Student: The target is the Replication protein A 14 kDa subunit from Psyllidae: MPAEIKEGISMRYSVNGSMLIKYMDQPITMIGMFIRASPDGRSFSIQAPDDQVVNCTLADVLTEPLSGYMMVVGKSRGKHGIECDDYIQLPSDKFDLGTYNQAVTIIDSIPNPWR

The starting minibinder is: SLEELIEDRAKQFKEYVKEFEKNGGKEISEGEPLNYVQLVAIYAAMKDKDKVKEFIKLARKLYKHKENYKEYEKKLEKLLE

Structure prediction before any mutation:
Amino acid sequence: MPAEIKEGISMRYSVNGSMLIKYMDQPITMIGMFIRASPDGRSFSIQAPDDQVVNCTLADVLTEPLSGYMMVVGKSRGKHGIECDDYIQLPSDKFDLGTYNQAVTIIDSIPNPWR
Amino acid sequence: SLEELIEDRAKQFKEYVKEFEKNGGKEISEGEPLNYVQLVAIYAAMKDKDKVKEFIKLARKLYKHKENYKEYEKKLEKLLE
């Protein structure tokens, strides 16, 4: 398999809050716990797997209330920011965010064939 | 839904590993499975240790010859503890 193509183009980085600066302007996913939506519905914040608060901006206004754990798919906008392209609600009663943080930290330590 | 995404990615990964082995351990096609290590992370967070074991074993078949693979696999296996 061509190694250079797989590392940069077809993969989305699975990150916690502290990794956002490392992956500035790159496609990422983050799973976190919903905190609150802005009053205009154009952004929301989540608690990252490493307990940092991250703001997620939206192109479209939220059309439904959010709660619990969620996966945010988007682009890193540096420290504490994600430009959100999509989000997915997770079943909340069996998800351990601390374990998820442990896993993504291990994965980030592995050279690219593991992403 | 997240369950549908996870099941679809898991199916694609299993099919890729099956074809990889059938083809003598050589790459078969473009579009290798996306983000299998995210599957391991999600299953671990969901406390589904059987799936964590299964997918670590599948990843081993693809990547056992990669530099430092055993060290990283050992770290991932701590998620089973």

How does it sit?

Tutor: Binder helix 2 lies against target I31, F95, Y100 and I107, with binder A45 hydrogen-bonding backbone to backbone with target D96. Helix 4 covers target I106 and I110, while binder Y63 and Y69 meet target W114. Every structure and binding outcome here is computed rather than measured.

Student: Do L2→V in helix 1 and N35→W in a loop improve binding?

Tutor: No, predicted binding falls, so the start remains the running best. Valine keeps leucine's contact with target L90 and adds I88. Asparagine grazes target M11 and R12, whereas tryptophan rests on I9 and S10. These contacts don't explain the decline.

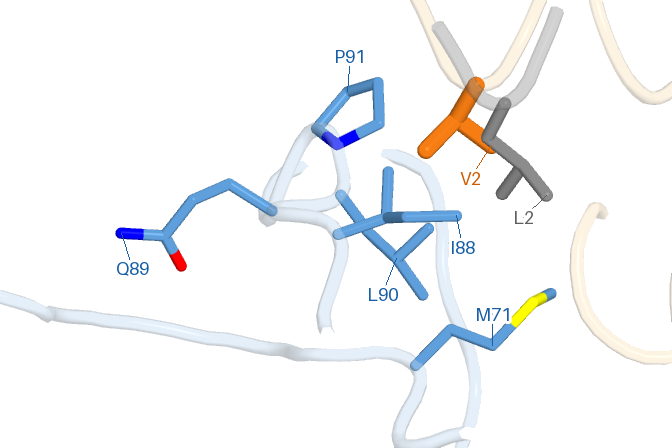
L2→V near target I88 and L90, with the old side chain gray, the new one orange and target residues blue. Here and below, any dashes link polar atoms that lie close in one sampled model; some don't hold up in repeat predictions, and the text doesn't count them.

Student: Good or bad for binding: L34→Q in a loop and A45→K in helix 2?

Tutor: Very bad, by prediction, and the variant has no reliable placement. Binder L34 has no lasting contact to lose, but A45 nestles against target F95 and Y100, where a long, charged lysine probably cannot fit.

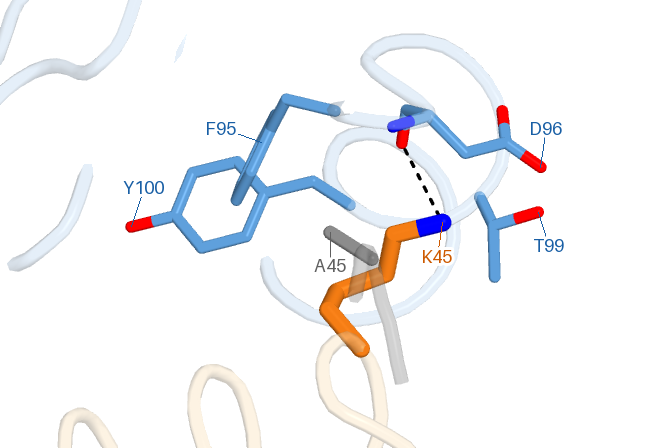
A45→K with target F95, D96 and Y100.

Student: Do A45→R and, in helix 4, K75→E do anything to binding?

Tutor: Yes, they greatly weaken predicted binding, again leaving the placement uncertain. Arginine may crowd alanine's spot, while glutamate may cover target I106 less well than lysine's hydrocarbon stem.

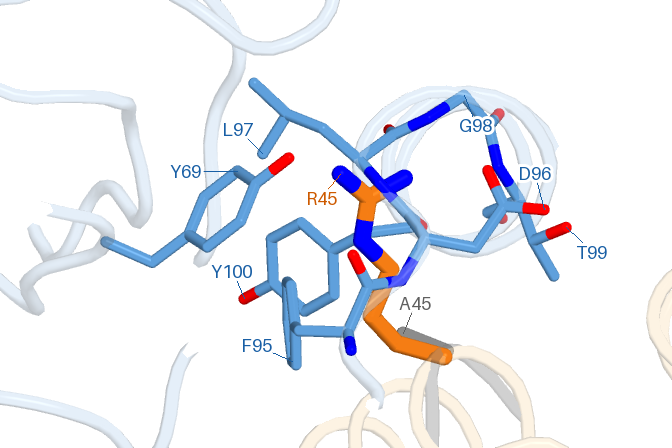
A45→R laid onto the earlier pose, near target F95, D96 and Y100.

Student: Do V37→K in helix 2 and L76→F in helix 4 raise, lower or preserve binding?

Tutor: They raise predicted binding, giving a new running best in a shifted pose. Lysine keeps valine's contact with target I107 but loses W114. Leucine touches target I106, whereas phenylalanine also reaches A103 and I107. Fuller coverage of this nonpolar patch may help, though neither substitution is tested alone.

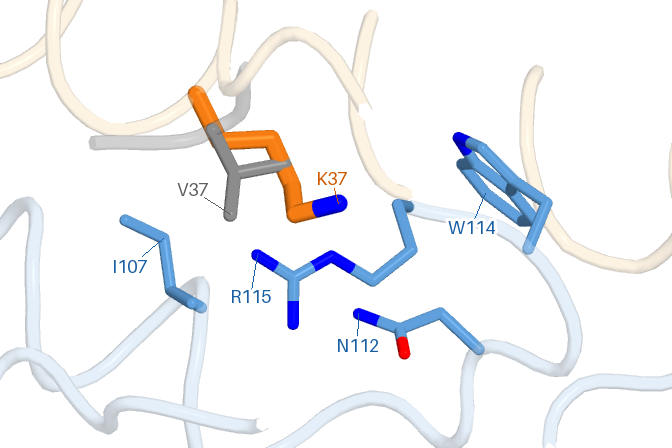
V37→K near target I107 and W114.

Student: Building on that, do L34→F and, in helix 2, Q38→E improve binding?

Tutor: No, predicted binding stays about the same, and neither is kept. Position 34 goes from brushing target R115 to touching I5. Glutamine's hydrogen bond to target T29 gives way to glutamate's with S14 and Y100. Binder Y72 loses backbone hydrogen bonds to the target, perhaps offsetting any gain.

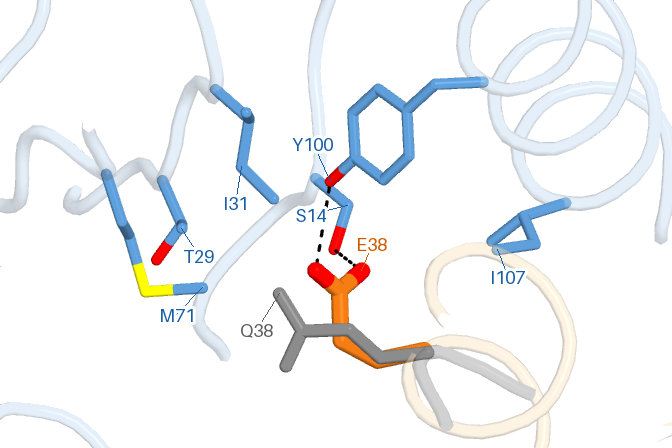
Q38→E among target S14, T29 and Y100.

Student: Good or bad: A41→D in helix 2 and L79→M in helix 4?

Tutor: Very bad in the prediction, and the pose moves. Alanine touches target Y100; aspartate also presses against A103 and V104, probably burying a charge in nonpolar surroundings. Methionine keeps target Q102 and A103 but loses leucine's contact with I106.

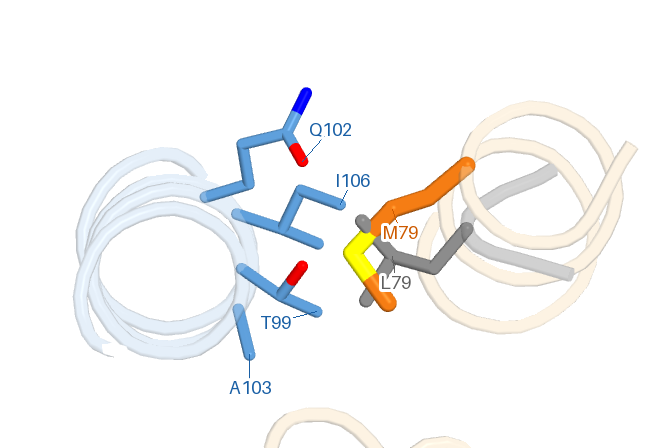
L79→M near target Q102, A103 and I106.

Student: Do I42→R and A45→R, both in helix 2, affect binding?

Tutor: Yes, predicted binding weakens sharply, with no trustworthy pose. The original residues rest on target I31, F95 and Y100, a largely nonpolar surface that seems ill suited to bulky, charged arginines.

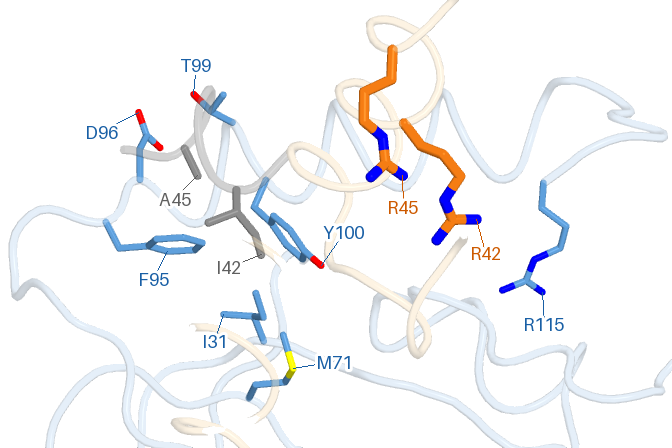
I42→R and A45→R laid onto the earlier pose, near target I31, F95 and Y100.

Student: Do E3→I in helix 1 and A45→V raise, lower or preserve binding?

Tutor: They lower predicted binding considerably. Position 3 gives up only a glancing contact with target P91. Valine touches target F95, D96, T99 and Y100, but alanine's backbone hydrogen bond to D96 disappears as the pose shifts. Even a small branched side chain may hold the backbones apart.

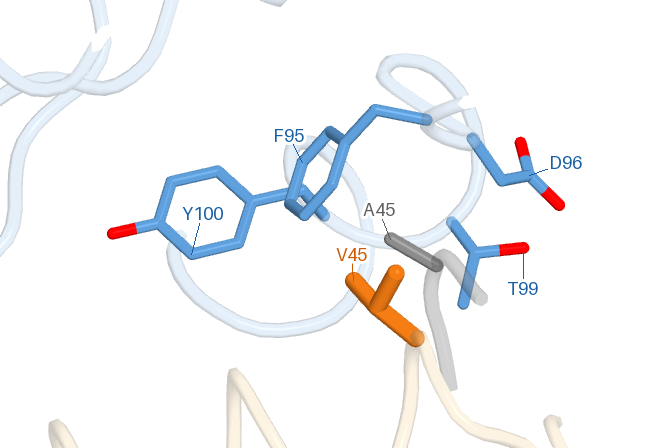
A45→V with target F95, D96, T99 and Y100.

Student: Do S1→A at the N-terminus and A41→S improve binding?

Tutor: No, predicted binding hardly changes, so the running best stands. Residue 1 moves from skimming target I88 and Q89 to touching P91. Serine meets target Y100 just as alanine does, suggesting it is small enough to fit.

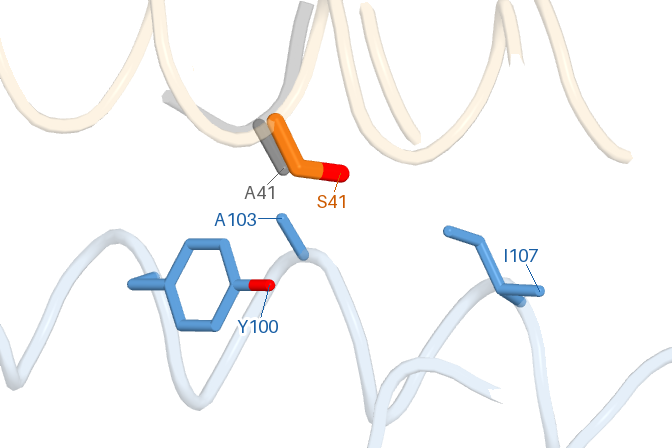
A41→S beside target Y100.

Student: Good or bad: K37→E and L79→K?

Tutor: Predicted to be very bad. Glutamate retains target I107 and adds a salt bridge with R115. Lysine at 79 keeps target Q102 and I106 but loses A103. A charge replacing leucine on that nonpolar patch may outweigh the salt bridge, though either substitution could be responsible.

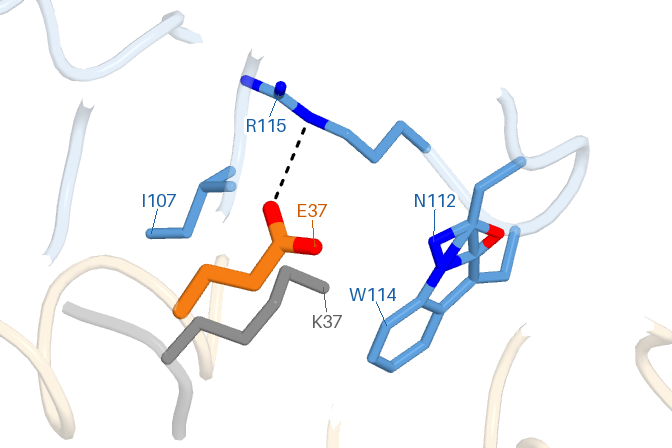
K37→E near target I107 and R115.

Student: Do Y72→K and F76→L, both in helix 4, change binding?

Tutor: Yes, they are predicted to weaken it greatly, and the pose shifts. Tyrosine lies across target I107, I110, N112 and W114, with hydrogen bonds to the backbone; lysine only touches I110 and hydrogen-bonds to S109. Leucine meets the same residues as phenylalanine. Losing both rings probably leaves this surface poorly filled.

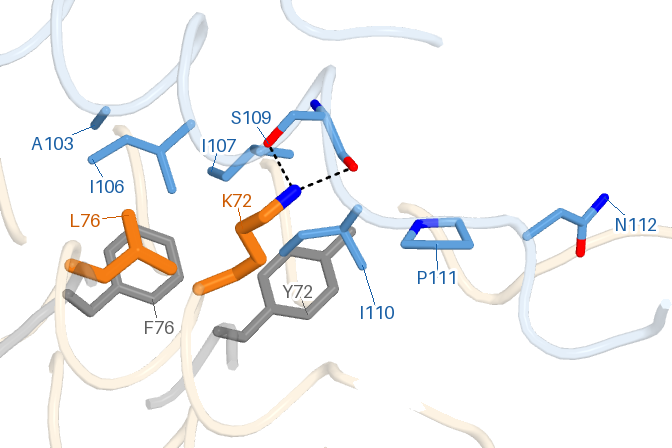
Y72→K and F76→L near target I106, I107, S109 and I110.

Student: Do P33→E in a loop and Y72→M raise, lower or preserve binding?

Tutor: They roughly preserve predicted binding, in a shifted pose, and aren't carried forward. Proline has no stable contact, whereas glutamate touches target W114 and forms a salt bridge with R115. Methionine gives up tyrosine's hydrogen bonds but covers target I110, P113 and W114. Nonpolar coverage may suffice there, or the glutamate may compensate.

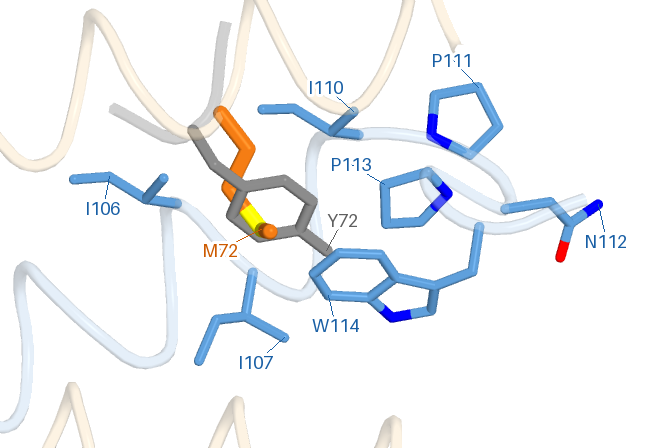
Y72→M near target I110, P113 and W114.

Student: Do G31→E in a loop and Q38→E improve binding?

Tutor: Yes, predicted binding goes up, making this the running best. Neither residue at 31 holds a contact. E38 again trades target T29 for hydrogen bonds to S14 and Y100, whose hydroxyls suit a carboxylate. Binder Y36, K37 and E67 also gain contacts with target W114. Since Q38→E with L34→F is neutral, the credit stays with the pair.

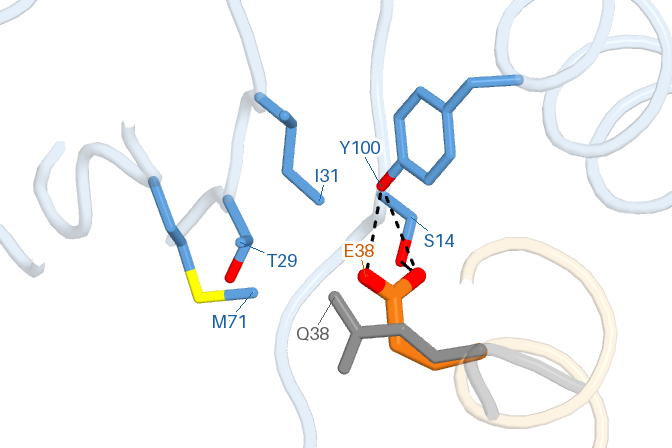
Q38→E with target S14, T29 and Y100.

Student: Good or bad, from there: E31→Q and A41→L?

Tutor: Very bad, as modelled. Position 31 still makes no lasting contact. Leucine reaches beyond target Y100 to A103, V104 and I107, while the binder's N-terminus loses contacts. With serine tolerated and aspartate also faring badly, the space at 41 seems too tight for larger side chains.

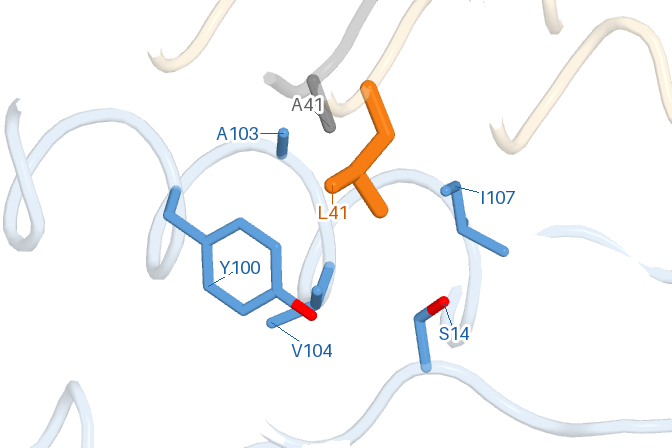
A41→L against target Y100, A103, V104 and I107.

Student: Do L5→E in helix 1 and N68→D in a loop matter for binding?

Tutor: Yes, predicted binding drops steeply and the pose moves. Position 5 only grazes the target either way. Asparagine touches target I110 and hydrogen-bonds to the P111 backbone; aspartate merely brushes P111, plausibly because it lacks asparagine's hydrogen-bond donor. Binder E67 and Y69 also let go of target W114.

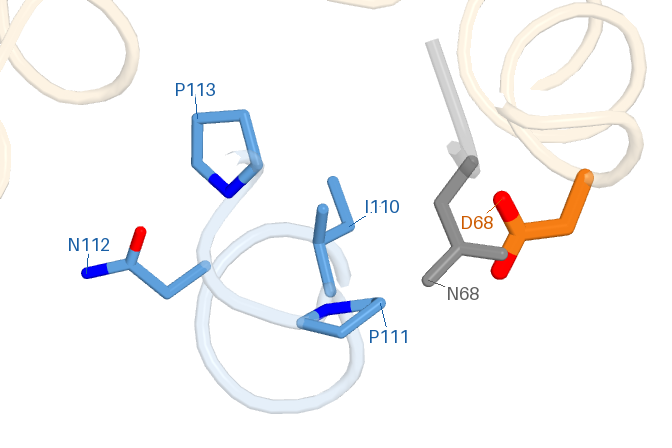
N68→D near target I110 and P111.

Student: Do E30→Q in a loop and A45→Y raise, lower or preserve binding?

Tutor: They lower predicted binding greatly. Position 30 has no persistent contact before or after. Tyrosine keeps target F95 and Y100 and adds I31, L90 and L97, but the pose shifts and the backbone bond to D96 is lost. Its bulk probably prevents the close approach alanine allows.

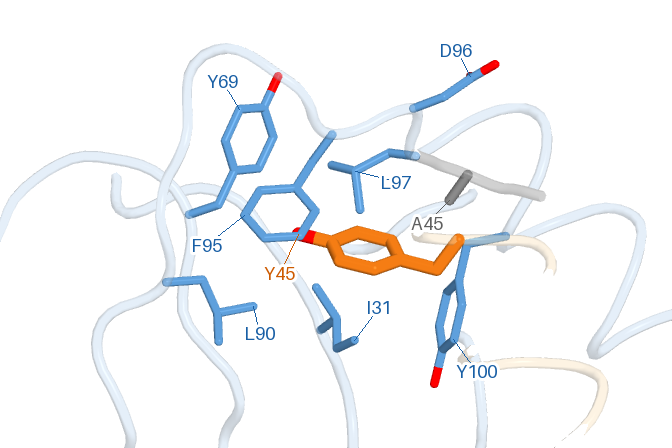
A45→Y among target I31, L90, F95, L97 and Y100.

Student: Which design comes out best overall?

Tutor: The one carrying G31→E, V37→K, Q38→E and L76→F, with a confidently modelled interface and better predicted binding than the start: SLEELIEDRAKQFKEYVKEFEKNGGKEISEEEPLNYKELVAIYAAMKDKDKVKEFIKLARKLYKHKENYKEYEKKFEKLLE

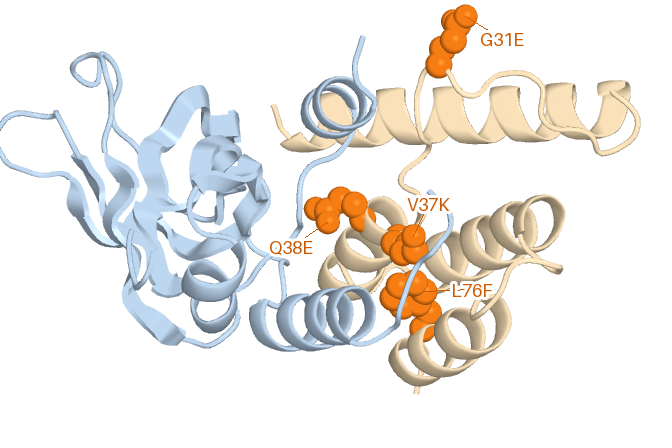
The final complex, with the target pale blue, the binder pale orange and side chains that differ from the start as orange spheres.

Student: So what does this target want from a binder?

Tutor: The predictions favor very small residues where helix 2 meets target F95 and Y100: alanine at binder 45, preserving the backbone bond to target D96, and alanine or serine at 41. They favor nonpolar coverage of target I31 by binder I42, and of target A103, I106 and I107 by binder F76 and L79. Binder 72 suits tyrosine, or perhaps methionine, against target I110 and W114.

The favored design also has binder K37 on target I107 and W114, binder E38 bonding to target S14 and Y100, and binder N68 bonding to the target P111 backbone. Because substitutions come in pairs, these individual preferences are inferences. The predictions argue against bulk at binder 41 or 45, charges at 42, 72 or 79, and assuming that extra contacts or a new salt bridge mean tighter binding.